Q: The target is sulfur carrier protein ThiS from Alphaproteobacteria: MSATISVNGLQKAATATTVFDLLREESIDPGARFLAVAINGTVVPRSKWDGAQINPGDDIEIVSAAPGG

The starting antibody Fv, numbered sequentially along each chain, is: VH: EVQLVQSGAEVKKPGESLKISCKGSGYTFTLYKIGWVRQMPGKGLEWMGYISVGSGNPRYSEKFKVQVTISADKSISTAYLQWSSLKASDTAMYYCARYSYLILLSSALAVWGQGTLVTVSS VL: DIVMTQTPLSLSVTPGQPASISCRSSQSVENDDGFNYLHWYLQKPGQSPQLLIYEASNRFSGVPDRFSGSGSGTDFTLKISRVEAEDVGVYYCMQKFQAPTTFGQGTKVEIK

This is the structural model for those sequences.
């Protein structure tokens, strides 16, 4: 598949076009308090998630803090 | 125990090829990135790039992107750093390190290999 | 690229005395959630680097409490409250906010 991305180390079809779209596909509340996203090693601030483009081959990290952690 | 074990020291001549290895154990290899760091004799640490092992996709610092190839073999939990034609200026210690997530995306290089000394001389 | 600048580049410290190392980034490494993607490493003579402080101020597992980190945005400090012989080596700051990851030039700490 030439149209894939990596999300937290796992391959996924490249269907989302923005960070916000990806969060929705993953059923992640973009308003969650301790949520962070990086594209290809660069942290994407929450204020930019609706415009941050996701392209085939991108390495995406989505991390939420566990309660107490 | 999480470990990264690197291949042994190398003595090479200019123009020769070289592939050094970094074997991970004690964790699920494909869920983490492996970075490579160069340290020239008497100098500081330089980030070279990483590989996202799950996807097989490397990323490079601009300085190193045409100098080396970063790859991995998932089946043997091993990452590689490779030169097609060594130069004397490639003489350095090379470390592999695994990114570990500590708080959110605060991924720090928390687990380091022991280093591979590469000496390139006539 | 974000340039990390350490001062001083070399420190000679009497045992039991404090030491302080500064790291300044050319751009902010603070995310809009308030976290600073800045880490400190120690490389003891003949050894691989080891993580000391992550996210500016959190001690990594096993790191003595005489080590502390502070700062935000572009200005960060590592402090050793009482330097011991085992603390000799080269200290590096590193940012992982924006690719490529970059290190400071290192600060050599030695005992006089």
């Amino acid at each position: 598949m030439s149209a894939t991305i990596s999300v937290n180390g796992l391959q996924k079809a490249a269907t989302a076009t923005t960070v916000f779209d990806l969060l929705r596909e993953e059923s992640i509340d973009p308003g969650a308090r301790f949520l962070a996203v990086a594209i290809n090693g660069t942290v994407v601030p929450r204020s930019k998630w609706d415009g941050a483009q996701i392209n085939p081959g991108d390495d995406i990290e989505i991390v939420s803090a566990a309660p107490g952690g | 125990e999480v470990q990264l074990v690197q291949s042994g020291a190398e003595v090479k001549k200019p123009g020769e090829s070289l592939k050094i290895s970094c074997k991970g154990s004690g964790y699920t290899f494909t869920l983490y990135k492996i970075g490579w760091v160069r340290q020239m004799p008497g100098k500081g640490l330089e980030w070279m790039g990483y590989i996202s092992v799950g996807s097989g996709n490397p990323r490079y610092s601009e300085k190193f992107k045409v100098q080396v190839t970063i790859s991995a073999d998932k089946s043997i939990s091993t990452a590689y750093l490779q030169w097609s034609s060594l130069k004397a200026s490639d003489t350095a210690m090379y470390y592999c390190a695994r990114y570990s997530y500590l708080i959110l995306l605060s991924s720090a290089l928390a687990v380091w290999g022991q280093g591979t000394l590469v000496t390139v001389s006539s | 690229d974000i340039v990390m600048t350490q001062t001083p580049l070399s420190l000679s410290v009497t045992p039991g005395q404090p030491a302080s190392i500064s790291c300044r980034s050319s751009q902010s490494v603070e995310n809009d959630d308030g976290f600073n993607y800045l880490h400190w490493y120690l490389q003891k003579p003949g050894q691989s680097p080891q993580l000391l402080i992550y996210e500016a101020s959190n001690r990594f597992s096993g790191v003595p409490d005489r080590f502390s980190g502070s700062g935000s945005g572009t200005d960060f400090t590592l402090k050793i409250s009482r330097v011991e012989a085992e603390d000799v080596g080269v200290y590096y700051c590193m940012q992982k906010f924006q690719a490529p990851t970059t290190f400071g030039q290192g600060t050599k700490v030695e005992i006089k």

A: Every structure and change in binding described here is predicted, not measured.

Q: Is there any binding penalty from VH Ser52→Arg + VH Ser55→Leu + VL Lys96→Trp?

A: Yes, a large predicted penalty. The original residues only graze the target, and with all three enlarged, the candidate has no reliable placement. Crowding is plausible, but no single swap can be blamed. The starting design remains the parent.

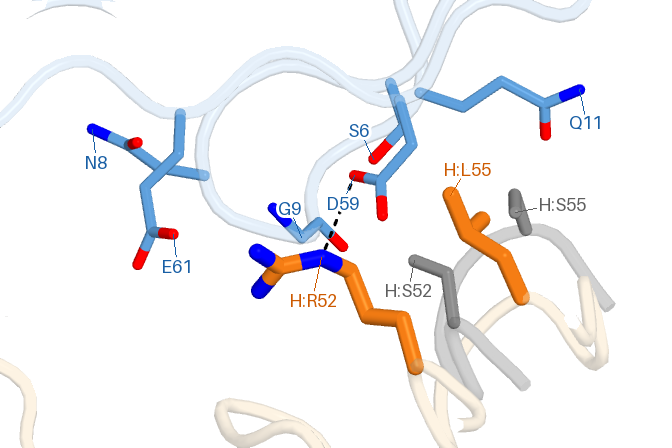
VH Ser52→Arg + VH Ser55→Leu near target Ser6, Gln11 and Asp59, with old side chains gray, new ones orange and target residues blue. Dashes in these pictures mark polar contacts in a single prediction; the discussion ignores those that don't recur across predictions.

Q: Consider VH Leu105→Lys + VL Ala99→Gln. Does it raise, lower or preserve binding?

A: It lowers predicted binding. VH Leu105 rests against target Ala36, Val37, Ala38, Glu61 and Val63, whereas lysine merely brushes Phe34 and Val63. VL Gln99 keeps the backbone hydrogen bond to target Thr42, so the likelier cause is a charge on a mostly nonpolar patch.

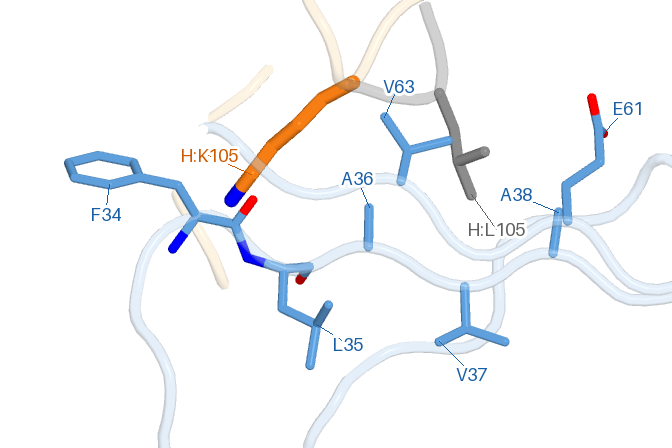
VH Leu105→Lys beside target Phe34, Ala36, Val37, Ala38, Glu61 and Val63.

Q: Would the antibody bind better or worse after VH Thr30→Val + VH Leu105→Phe + VL Tyr37→Arg?

A: Far worse, by prediction, with no dependable bound arrangement. VH Thr30 hardly reaches the target, but VH Leu105 covers that nonpolar patch and VL Tyr37 leans on target Val43. Disturbing either contact could be responsible.

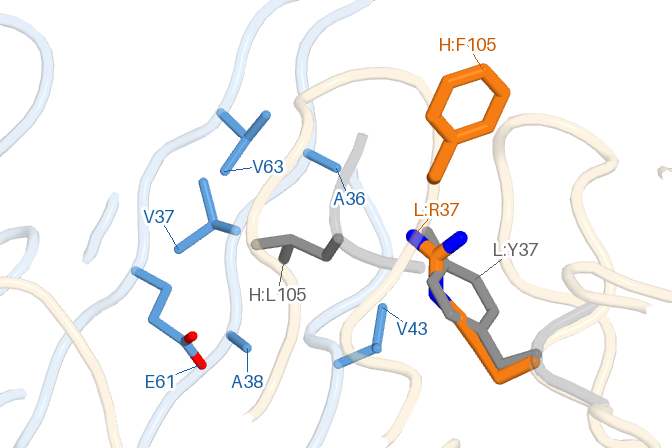
VH Leu105→Phe + VL Tyr37→Arg laid onto the parent's pose, near target Ala36, Val43 and Val63.

Q: Any penalty from VH Leu104→Ser?

A: None is predicted, and no bonus either, so the parent stays. Leucine contacts target Ala36 and Ala65, while serine just skims Val63. That packing appears dispensable.

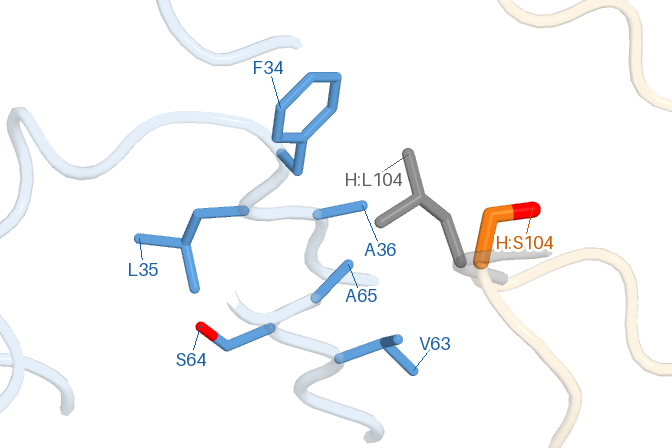
VH Leu104→Ser near target Ala36, Val63 and Ala65.

Q: Does VL Asn31→Glu raise, lower or preserve binding?

A: It sharply lowers expected binding. Asparagine sits against target Val43, and the glutamate candidate cannot be placed with confidence. A longer, charged side chain may fit poorly against valine.

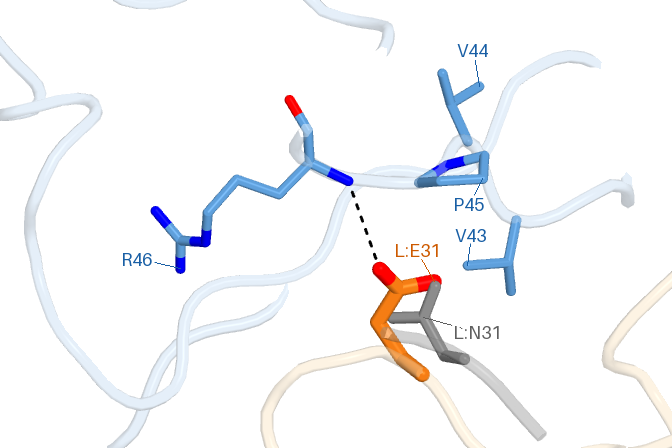
VL Asn31→Glu beside target Val43, Val44, Pro45 and Arg46.

Q: Does the antibody bind better or worse after VH Ser52→Val?

A: Better, as modelled, and this candidate becomes the parent. Serine only grazes target Ser6 and Asp59, while valine settles against Asp59, probably filling a small gap.

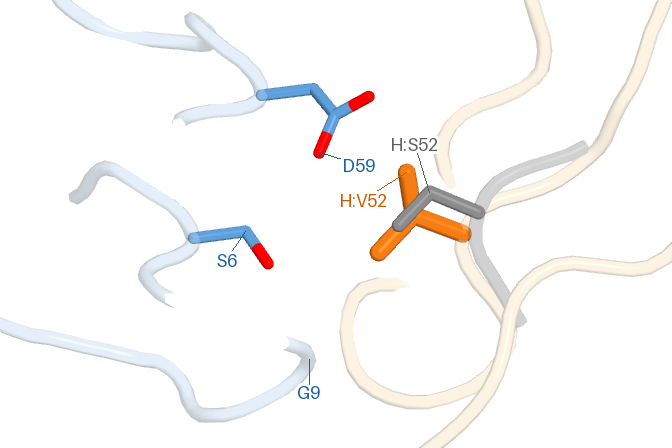
VH Ser52→Val near target Ser6, Gly9 and Asp59.

Q: Does VH Leu104→Phe + VL Asp32→Met carry any penalty?

A: Yes, a heavy computed one, leaving no trustworthy pose. VH Leu104 makes little contact in this parent, but VL Asp32 lies against target Pro45 and Arg46 and hydrogen-bonds to the backbone of Arg46 and Ser47. Methionine is poorly suited to forming those bonds, so it is the stronger suspect.

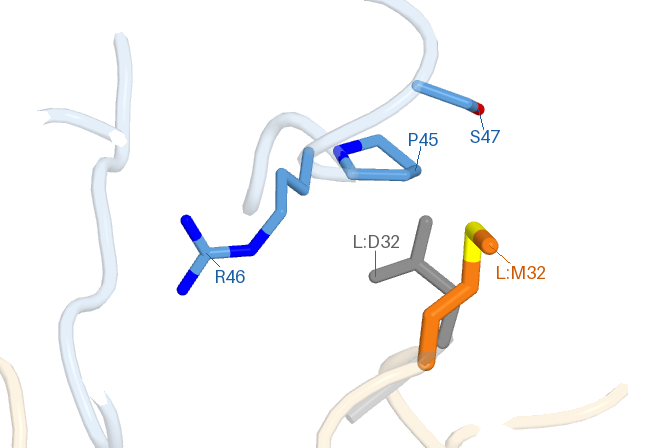
VL Asp32→Met beside target Pro45, Arg46 and Ser47.

Q: Consider VH Leu31→Ser. Does binding rise, fall or hold?

A: Predicted binding rises, and the swap is carried forward. Serine gives up leucine's contact with target Leu10 and finds no lasting partner. Elsewhere, VH Tyr101 gains a hydrogen bond to target Glu61, and VH Leu105 gains packing against Val37 and Ala38. The smaller residue may let the neighboring loop seat better.

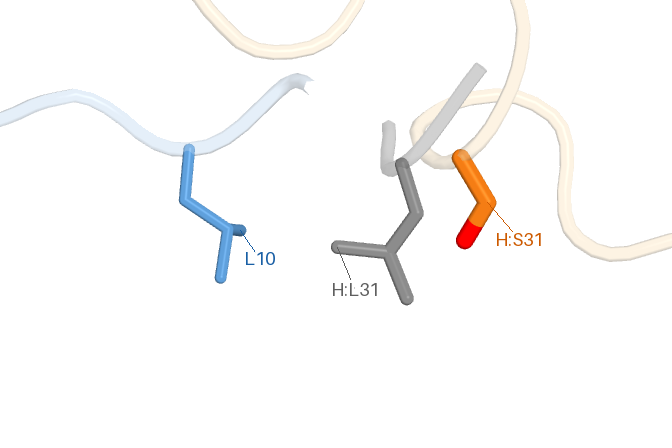
VH Leu31→Ser near target Leu10.

Q: Would the antibody bind better or worse after VL Asp32→Ile?

A: Far worse in the prediction, with no convincing placement. Isoleucine's side chain cannot accept hydrogen bonds from the backbone of target Arg46 and Ser47. Aspartate often caps the start of a helix this way, which could explain the methionine result too.

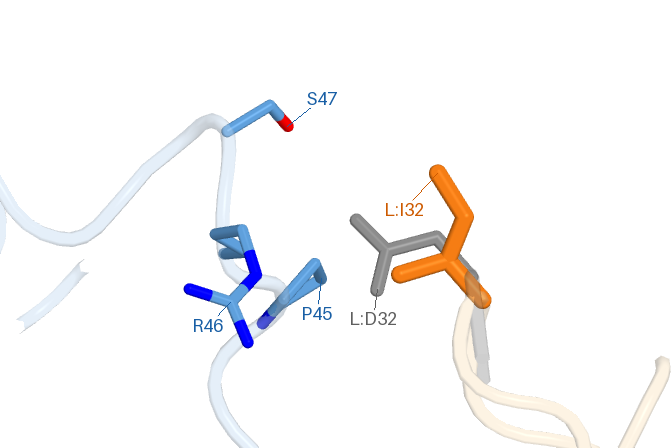
VL Asp32→Ile beside target Pro45, Arg46 and Ser47.

Q: Any cost to VH Tyr50→Trp?

A: Yes, a predicted penalty. Tyrosine touches and hydrogen-bonds to target Asp59, while tryptophan lies against Asn40 and Gly41 instead. VH Ile103 and Ser106 gain contacts along target Val63 to Ala65, but VH Tyr101 loses its bond to Glu61, and VH Leu105 loses Ala36 and Val37. The missing hydroxyl and larger ring may both matter.

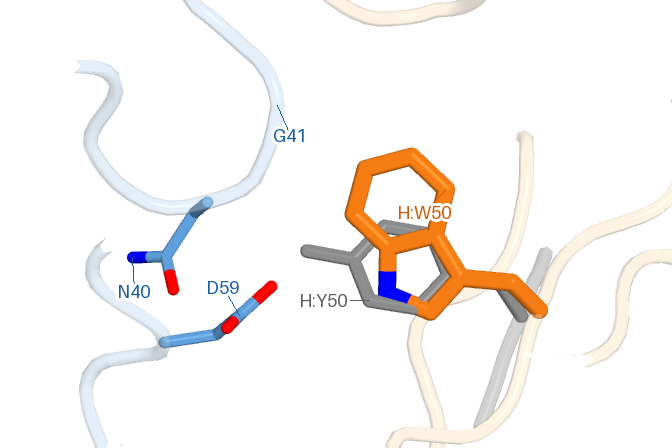
VH Tyr50→Trp near target Asn40, Gly41 and Asp59.

Q: Take VL Asn31→Ile. Does it raise, lower or preserve binding?

A: It greatly lowers modelled binding. Isoleucine still meets target Val43, so the local contact doesn't explain the drop. VL Phe35 gains contact with target Phe34, but VH Tyr101 loses its Glu61 bond and VH Leu105 leaves Val37 and Ala38, suggesting a wider shift.

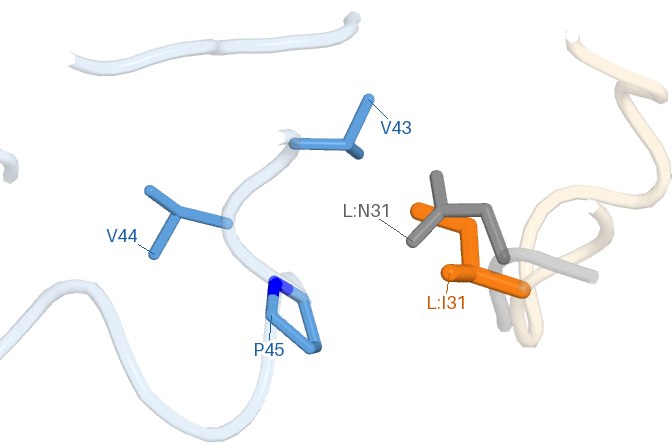
VL Asn31→Ile beside target Val43, Val44 and Pro45.

Q: Better or worse with VH Arg59→Asn?

A: Worse, by prediction. Arginine lies along target Asn40 and hydrogen-bonds to it. Asparagine scarcely reaches that residue, presumably because it is too short.

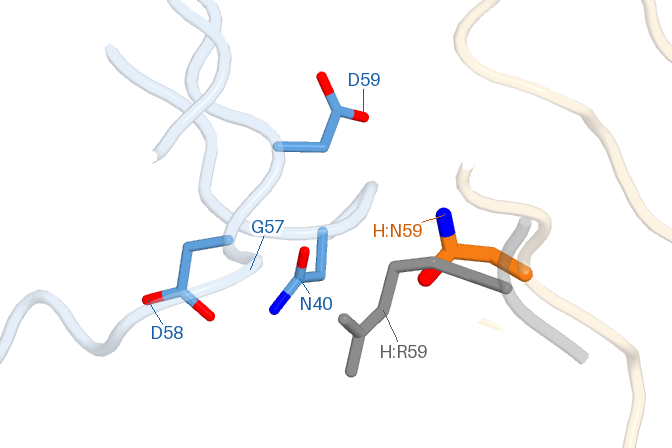
VH Arg59→Asn near target Asn40, Gly57, Asp58 and Asp59.

Q: Is there a penalty for VL Asn31→Phe?

A: Yes, a large one is computed, and the bound arrangement becomes uncertain. The ring may be too bulky for asparagine's place against target Val43. Together with glutamate and isoleucine, it suggests a need for something compact, polar and neutral.

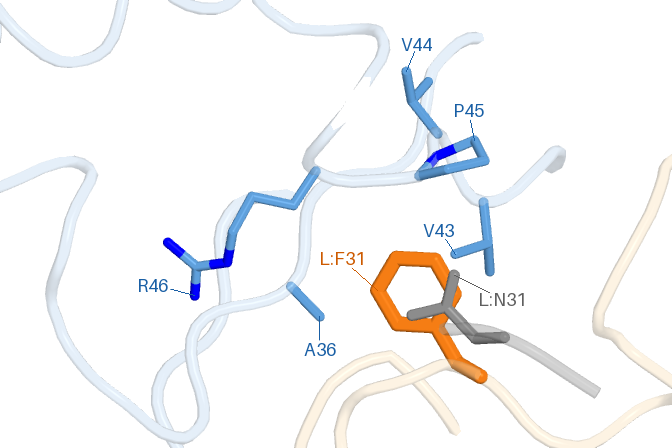
VL Asn31→Phe near target Ala36, Val43 and Pro45.

Q: Consider VH Gly54→Asp + VH Ile103→Pro. Does binding rise, fall or hold?

A: Expected binding rises, and both swaps join the parent. Glycine only skims target Gly9, whereas aspartate contacts Leu10 and hydrogen-bonds to the Gln11 backbone. Proline, like isoleucine, just brushes target Ala65, though it may reshape its loop.

VH Lys33, Tyr101 and Leu105 gain packing against target Asp59, Asn8 and Phe34, respectively. Meanwhile, VH Tyr101 loses its Glu61 bond and VH Leu105 loses Val37 and Ala38. Neither swap can be credited alone.

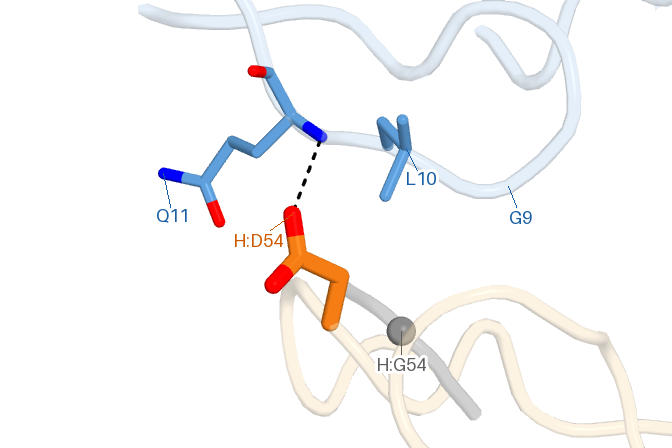
VH Gly54→Asp beside target Gly9, Leu10 and Gln11.

Q: Would the antibody bind better or worse after VH Thr30→Asp + VH Ser100→Asp + VH Leu104→Phe?

A: Better, as computed, and all three are kept. Their own contacts explain little: VH position 30 still grazes target Gly9 and Leu10, position 100 still lacks a stable partner, and position 104 adds only a faint touch of Val63 to that of Ala65.

The benefit may be indirect. VH Tyr101 gains a hydrogen bond to the target's Gly9 backbone, and the VH Ser107 backbone gains one to Glu61, although VH Leu105 loses contact with Leu35.

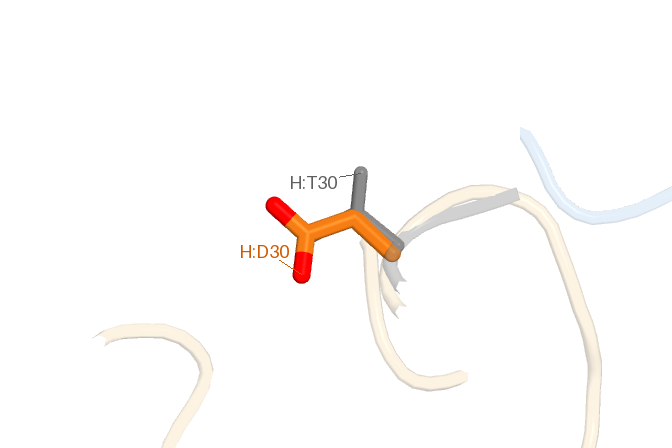
VH Thr30→Asp, with no target residue close enough to be drawn.

Q: Which candidate is best overall?

A: The one carrying VH Thr30→Asp + Leu31→Ser + Ser52→Val + Gly54→Asp + Ser100→Asp + Ile103→Pro + Leu104→Phe, with VL unchanged. It is predicted to bind far better than the start, through a confidently modelled interface.

Its sequence is: VH: EVQLVQSGAEVKKPGESLKISCKGSGYTFDSYKIGWVRQMPGKGLEWMGYIVVDSGNPRYSEKFKVQVTISADKSISTAYLQWSSLKASDTAMYYCARYDYLPFLSSALAVWGQGTLVTVSS VL: DIVMTQTPLSLSVTPGQPASISCRSSQSVENDDGFNYLHWYLQKPGQSPQLLIYEASNRFSGVPDRFSGSGSGTDFTLKISRVEAEDVGVYYCMQKFQAPTTFGQGTKVEIK

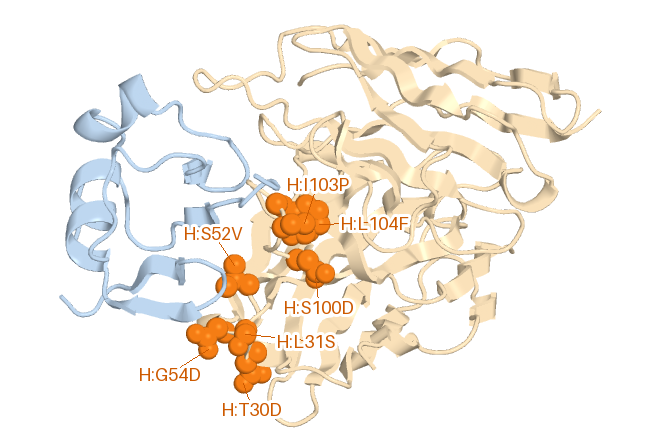
The whole final complex, with the target pale blue, the binder pale orange and side chains that differ from the start as orange spheres.

Q: What does this target want from a binder?

A: The predictions favor positive charges and hydrogen-bond donors facing the target's acidic patch. VH Lys33 pairs with Asp59 and Glu61, VL Lys96 with Glu61, and the long VH Arg59 with Asp58 and Asn40. VH Tyr50 hydrogen-bonds to Asp59, with the compact VH Val52 alongside. Nearby, VH Asp54 and Tyr101 bond to the target's backbone at Gln11 and Gly9.

On the nonpolar surfaces, they favor leucine at VH 105, against target Phe34, Ala36 and Ala65, and the aromatic VL Tyr37 and Phe97 around target Val43. That site also appears to need the small, neutral VL Asn31, with VL Asp32 holding the backbone of target Arg46 and Ser47.

They argue against glutamate or hydrophobic replacements at VL 31, hydrophobic ones at VL 32, tryptophan at VH 50 and a shorter side chain at VH 59. Lysine and phenylalanine at VH 105 also look unfavorable, though that evidence comes only from combined swaps.